Side-chain replacements in a minibinder against a Streptomyces methionine ABC transporter ATP-binding protein

The target is the methionine ABC transporter ATP-binding protein from Streptomyces.

Target sequence: MLSADPKAVRSLLTRYASLRIAQAERSTPRTTKELADVSRRLCAMTGATDVRDAIERADALLSAARRMGTKTACGDDCVSRAA

Starting binder sequence: NNMSPEERPRWRELLRELRLLARSLARFVRGEPSKAKRIKEIAARLAKVSGLAEDVAELIREAEEEPEEEKLAEKTAKLLERMVELLANQ

All structures and binding effects described here are predicted by computation, and none has been measured.

Leu14Lys + Gly31Ser is predicted to be harmless, with no gain, so the starting binder remains the template, the design on which variants are built. Binder Leu14 rests against target Arg20 and Ala24, whereas lysine only grazes that arginine. Serine at 31 fits more closely against target Arg66 than glycine does, so loss and gain may cancel.

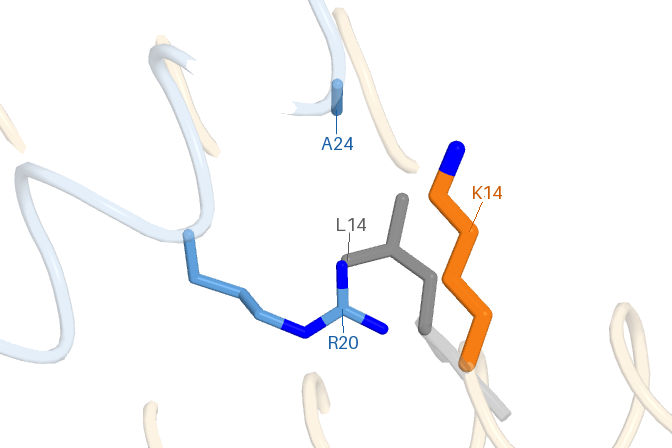
Leu14Lys, with the old side chain gray, the new one orange, and target Arg20 and Ala24 blue. Only one of the repeated predictions is pictured each time, with dashes for its possible hydrogen bonds; the text counts only contacts that most of the models share.

Leu25Ile + Leu46Phe ranks worse than the template. Binder Leu25 lightly touches target Thr14 and Ala17, and binder Leu46 lies against target Ile21. The variant has no reliable modelled position on the target. Both replacements remain hydrophobic, which suggests a problem of shape or size.

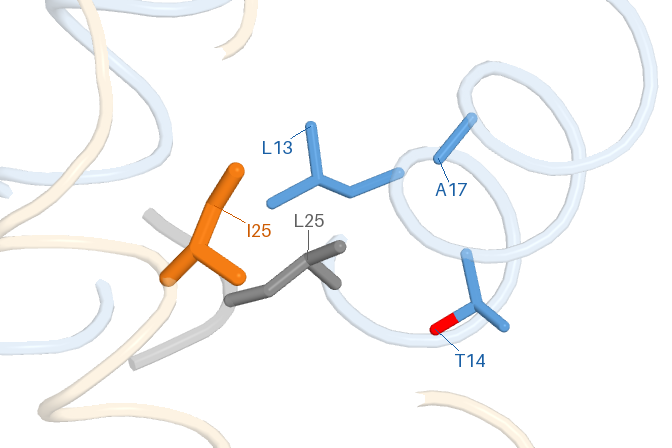
Leu25Ile overlaid on the template's pose, near target Leu13, Thr14 and Ala17.

Arg23Glu + Val49Asn is predicted to weaken binding. Binder Arg23 brushes target Asp59, while binder Val49 covers target Ile21, Ala24 and Glu25. The new contacts are uncertain, but glutamate could repel the aspartate, and polar asparagine may suit the largely nonpolar patch poorly.

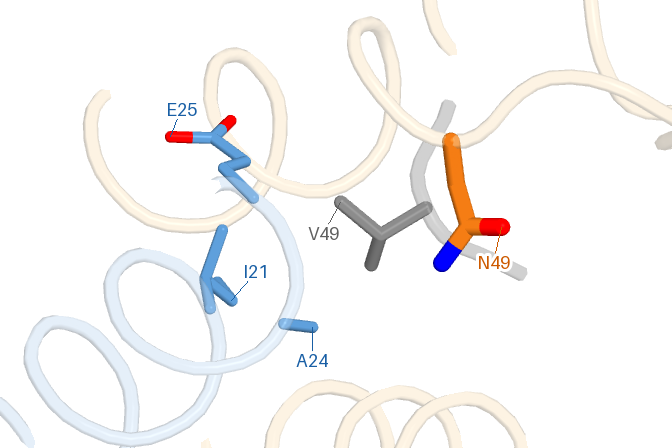
Val49Asn overlaid on the template's pose, near target Ile21, Ala24 and Glu25.

Ile39Leu + Arg45Trp scores below the template. Binder Ile39 makes no lasting target contact, but binder Arg45 lies along target Ile21 and forms a salt bridge with target Glu25. Tryptophan cannot supply that charge, a plausible cause, although the variant cannot be placed with confidence.

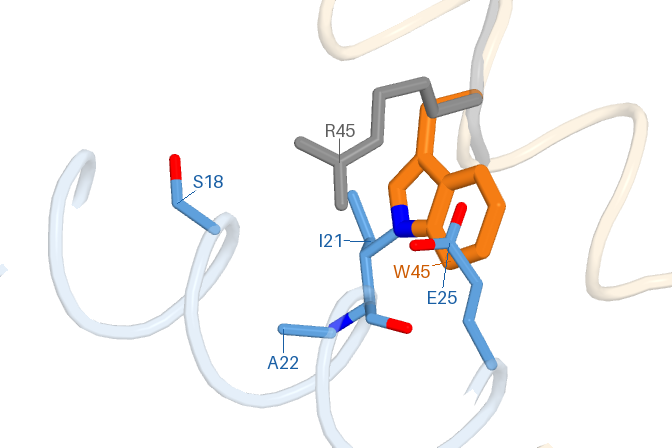
Arg45Trp overlaid on the template's pose, near target Ile21 and Glu25.

Glu13Arg + Glu54Lys is predicted to be harmful. Neither binder glutamate steadily touches the target in this template, and the variant's placement is uncertain. The contacts do not explain the cost of these charge reversals.

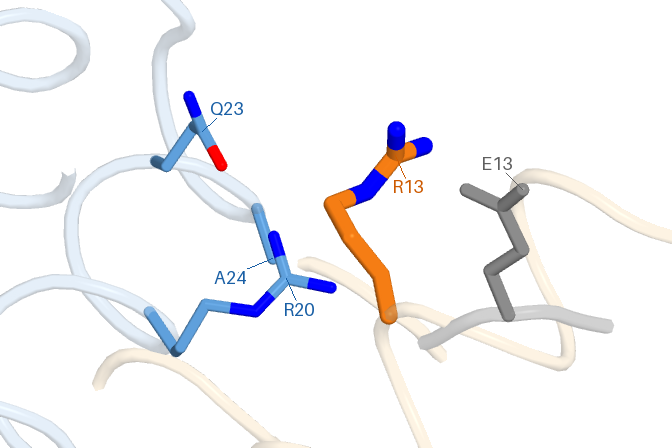
Glu13Arg overlaid on the template's pose, near target Arg20, Gln23 and Ala24.

Ile42Phe + Arg45Tyr is predicted to destabilize the complex. Binder Ile42 skims target Thr14, Ala17, Ser18 and Ile21, where a ring might be too bulky. Tyrosine at 45 removes the charge that pairs with target Glu25. No dependable pose emerges to distinguish these explanations.

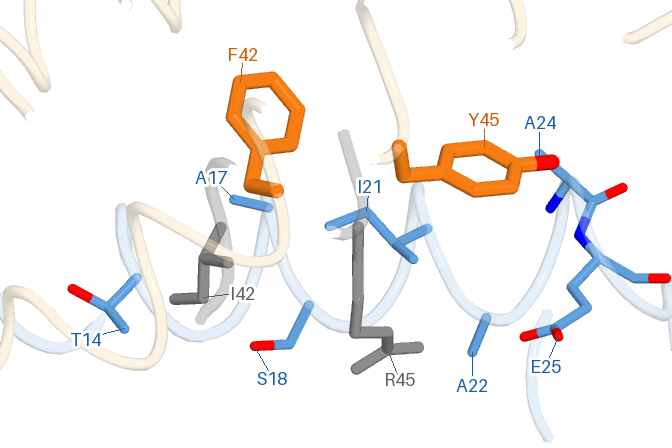
Ile42Phe + Arg45Tyr, with target Ala17, Ser18, Ile21 and Glu25.

With Ser24Asn + Val49Met, the binder ranks worse. Its Ser24 sits just within reach of target Leu13, Ile55 and Asp59, and its Val49 already meets the patch around target Ala24. Both replacements are larger and may crowd the interface, though their contacts are unresolved.

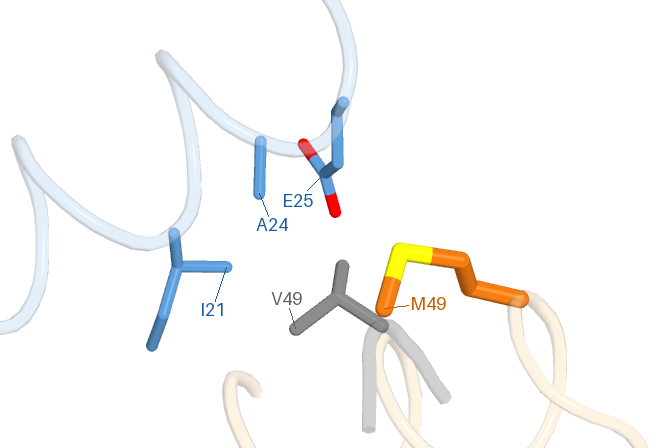
Val49Met overlaid on the template's pose, near target Ile21, Ala24 and Glu25.

Leu20Tyr + Glu32Asp scores below the template, which is still the starting binder. Binder Leu20 leans on target Arg52, and Glu32, in a binder loop, forms a salt bridge with target Arg10. The variant finds no convincing pose; the bulkier ring or the shorter acid could be responsible.

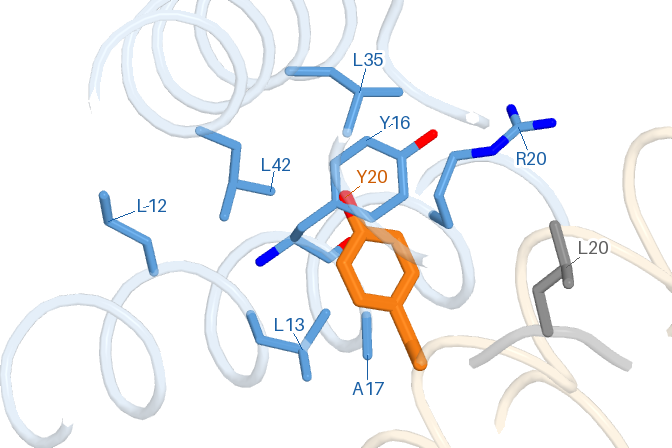
Leu20Tyr overlaid on the template's pose, with target Leu13, Tyr16, Ala17 and Arg20.

Phe28Val + Glu32Asn is predicted to strengthen binding greatly and becomes the template. Binder Phe28 contacts target Arg10, while valine reaches both it and target Leu13. Asparagine at 32 gives up the salt bridge to target Arg10. Elsewhere, binder Leu25, Arg30 and Ile42 settle against target Ala17, Arg66 and Ser18, respectively, although binder Leu21 leaves target Ile55. A compact side chain at 28 may let the helices seat better, but neither replacement is tested alone.

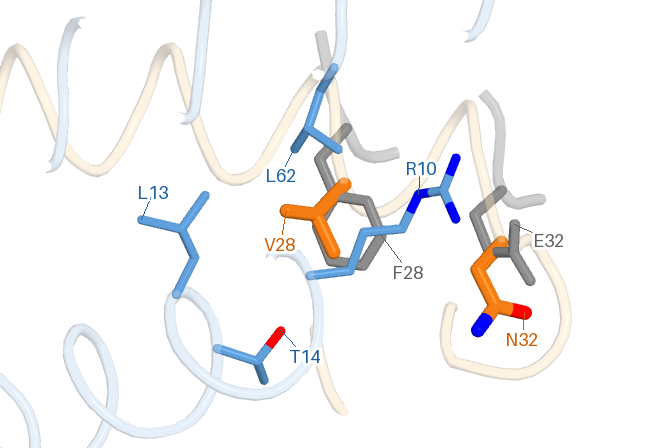
Phe28Val + Glu32Asn, with target Arg10, Leu13, Thr14 and Leu62.

Leu20Lys + Val28Gln ranks far worse than the new template. Lysine loses the contact that leucine makes with target Arg52, perhaps through charge repulsion. Glutamine keeps valine's partners and adds a hydrogen bond to target Thr14. However, the salt bridge from binder Arg23 to target Asp59 disappears, as does the packing of binder Arg30 and Arg45 against target Arg66 and Ile21.

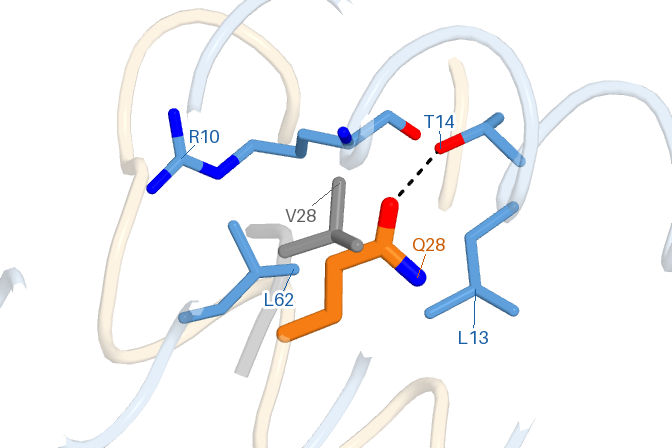
Val28Gln, with target Arg10, Leu13, Thr14 and Leu62.

Trp11Glu + Val28Ile scores about level with the template and is not kept. Binder position 11 has no steady target contact in either form. Isoleucine holds on to target Arg10 and trades target Leu13 for Leu62, suggesting that either branched hydrophobic residue suits position 28.

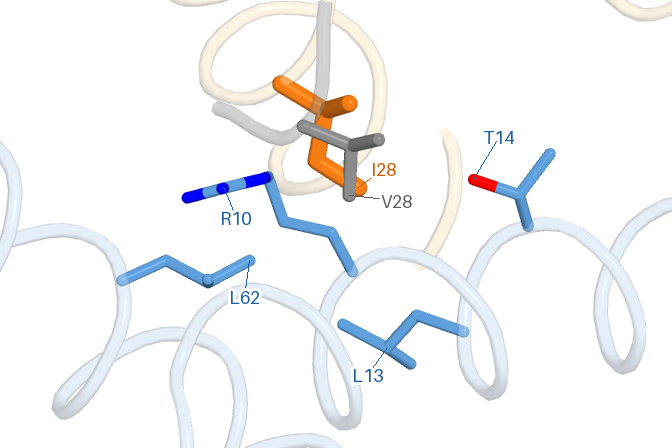
Val28Ile, with target Arg10, Leu13, Thr14 and Leu62.

Ser24Ala + Leu46Met is predicted to be helpful, and both replacements join the template. Binder Ser24 by now rests on target Leu13, and alanine keeps that contact while adding target Asp59. Methionine, like leucine, meets target Ile21. Binder Glu17 gains packing against target Tyr16, and binder Leu21 regains target Ile55. Alanine favors helices and has no hydroxyl to bury, which may help, though flexible methionine could also contribute.

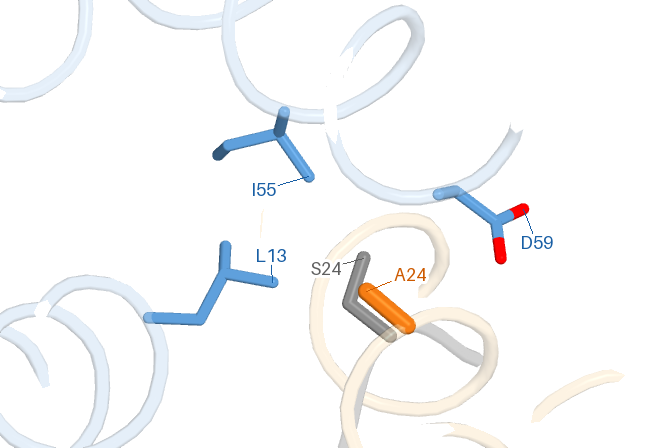
Ser24Ala, with target Leu13, Ile55 and Asp59.

Glu13Ala + Gly31Ala is predicted to be harmless but no better, leaving the template unchanged. Alanine at 13 loses the salt bridge that glutamate now makes with target Arg52, while alanine at 31 presses more closely on target Arg10. The bridge may be dispensable, or its loss may be offset.

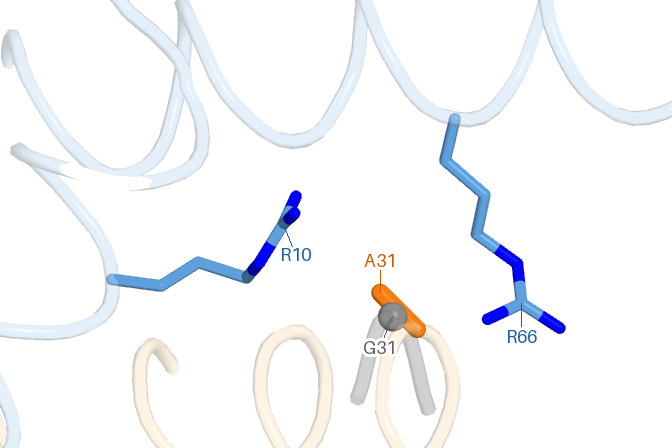
Gly31Ala, with target Arg10 and Arg66.

Arg16Trp + Glu17Ala is predicted to destabilize the complex severely. Binder Arg16 sits near the like charge of target Arg52. Binder Glu17 forms a hydrogen bond with target Tyr16 and a salt bridge with target Arg20, both impossible for alanine's side chain. That loss is a likely cause, but the variant has no trustworthy pose, and tryptophan may share the blame.

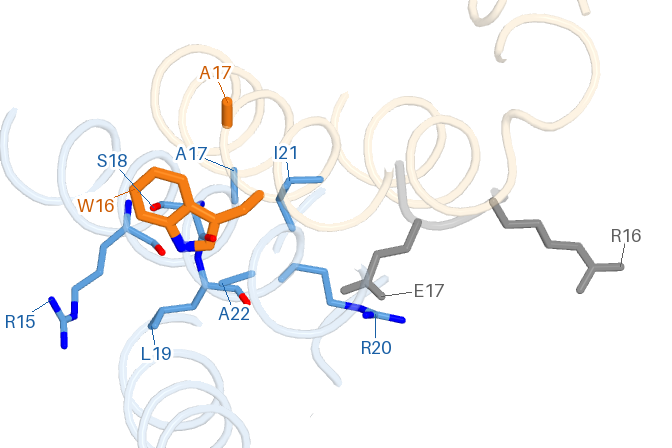
Arg16Trp + Glu17Ala overlaid on the template's pose, with target Ala17, Arg20 and Ile21.

Ala24Lys + Val28Gln scores far below the template. Lysine forms a salt bridge with target Asp59 and a hydrogen bond to the backbone of target Glu56, and glutamine again bonds to target Thr14. Yet both positions lose target Leu13, and binder Leu21, Leu25 and Arg27 lose their packing against target Arg20, Ala17 and Leu62, respectively. The added polar bonds apparently cannot repay the loss of close fit.

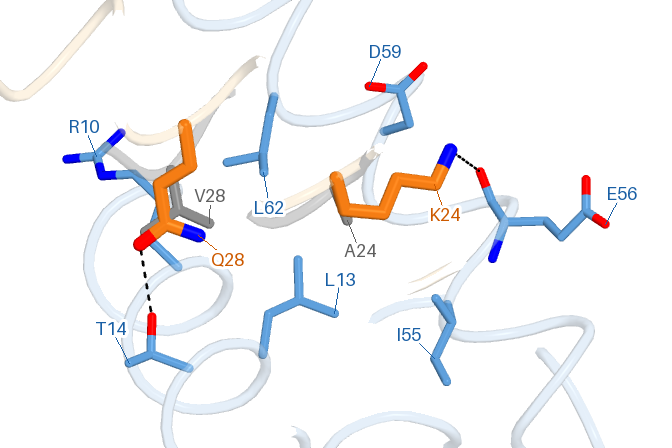
Ala24Lys + Val28Gln, with target Leu13, Thr14, Glu56 and Asp59.

Leu25Lys + Arg45Tyr is predicted to be very harmful. Binder Leu25 lies against target Ala17, where lysine might bury an unpaired charge, and tyrosine again forfeits the salt bridge to target Glu25. The variant's pose is too uncertain to confirm either reason.

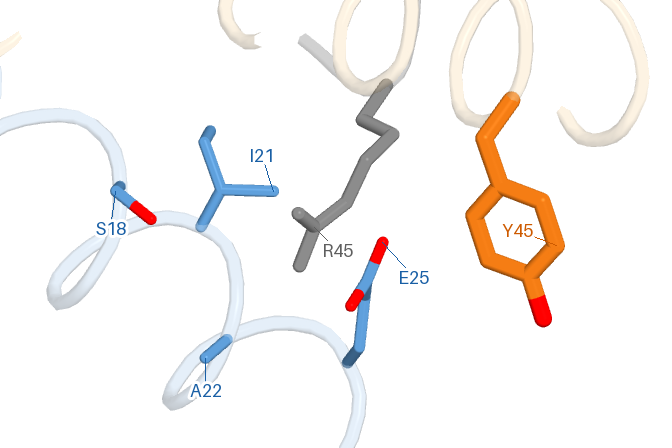
Arg45Tyr overlaid on the template's pose, near target Ile21 and Glu25.

The best design overall carries Ser24Ala + Phe28Val + Glu32Asn + Leu46Met. It ranks far better than the start, and its interface is predicted with confidence.

Final binder sequence: NNMSPEERPRWRELLRELRLLARALARVVRGNPSKAKRIKEIAARMAKVSGLAEDVAELIREAEEEPEEEKLAEKTAKLLERMVELLANQ

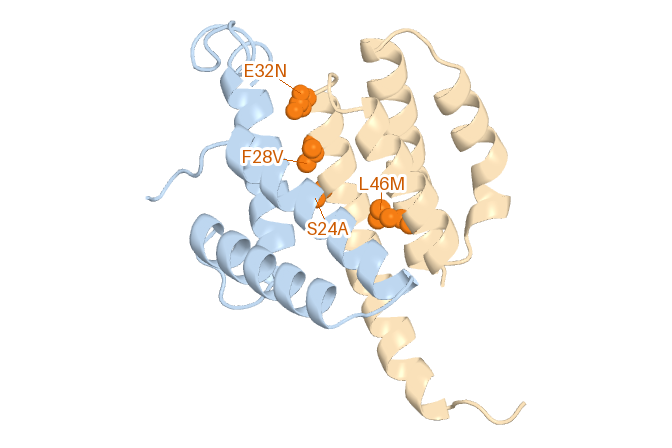
The final complex, with the target pale blue, the binder pale orange, and side chains that differ from the start as orange spheres.

The predictions favor a binder with a compact, nonpolar center. On its first helix, this means alanine at 24 against target Leu13, valine or isoleucine at 28 beside target Arg10, and leucines at 20, 21 and 25 against target Arg52, Tyr16 and Ala17. On its second helix, Ile42, Met46 and Val49 cover the target surface from Ala17 through Ile21 to Ala24.

Around that center, the models favor complementary charges: binder Glu17 with target Arg20, binder Arg45 with target Glu25, and binder Arg23 and Arg27 with target Asp59. Binder positions 11, 14 and 31 appear more tolerant, and a salt bridge from 32 seems unnecessary. The predictions disfavor lysine at 20, 24 or 25, glutamine at 28, aromatic rings at 45, asparagine or methionine at 49, and loss of the acid at 17. Because every variant pairs two replacements, each single-position preference remains an inference.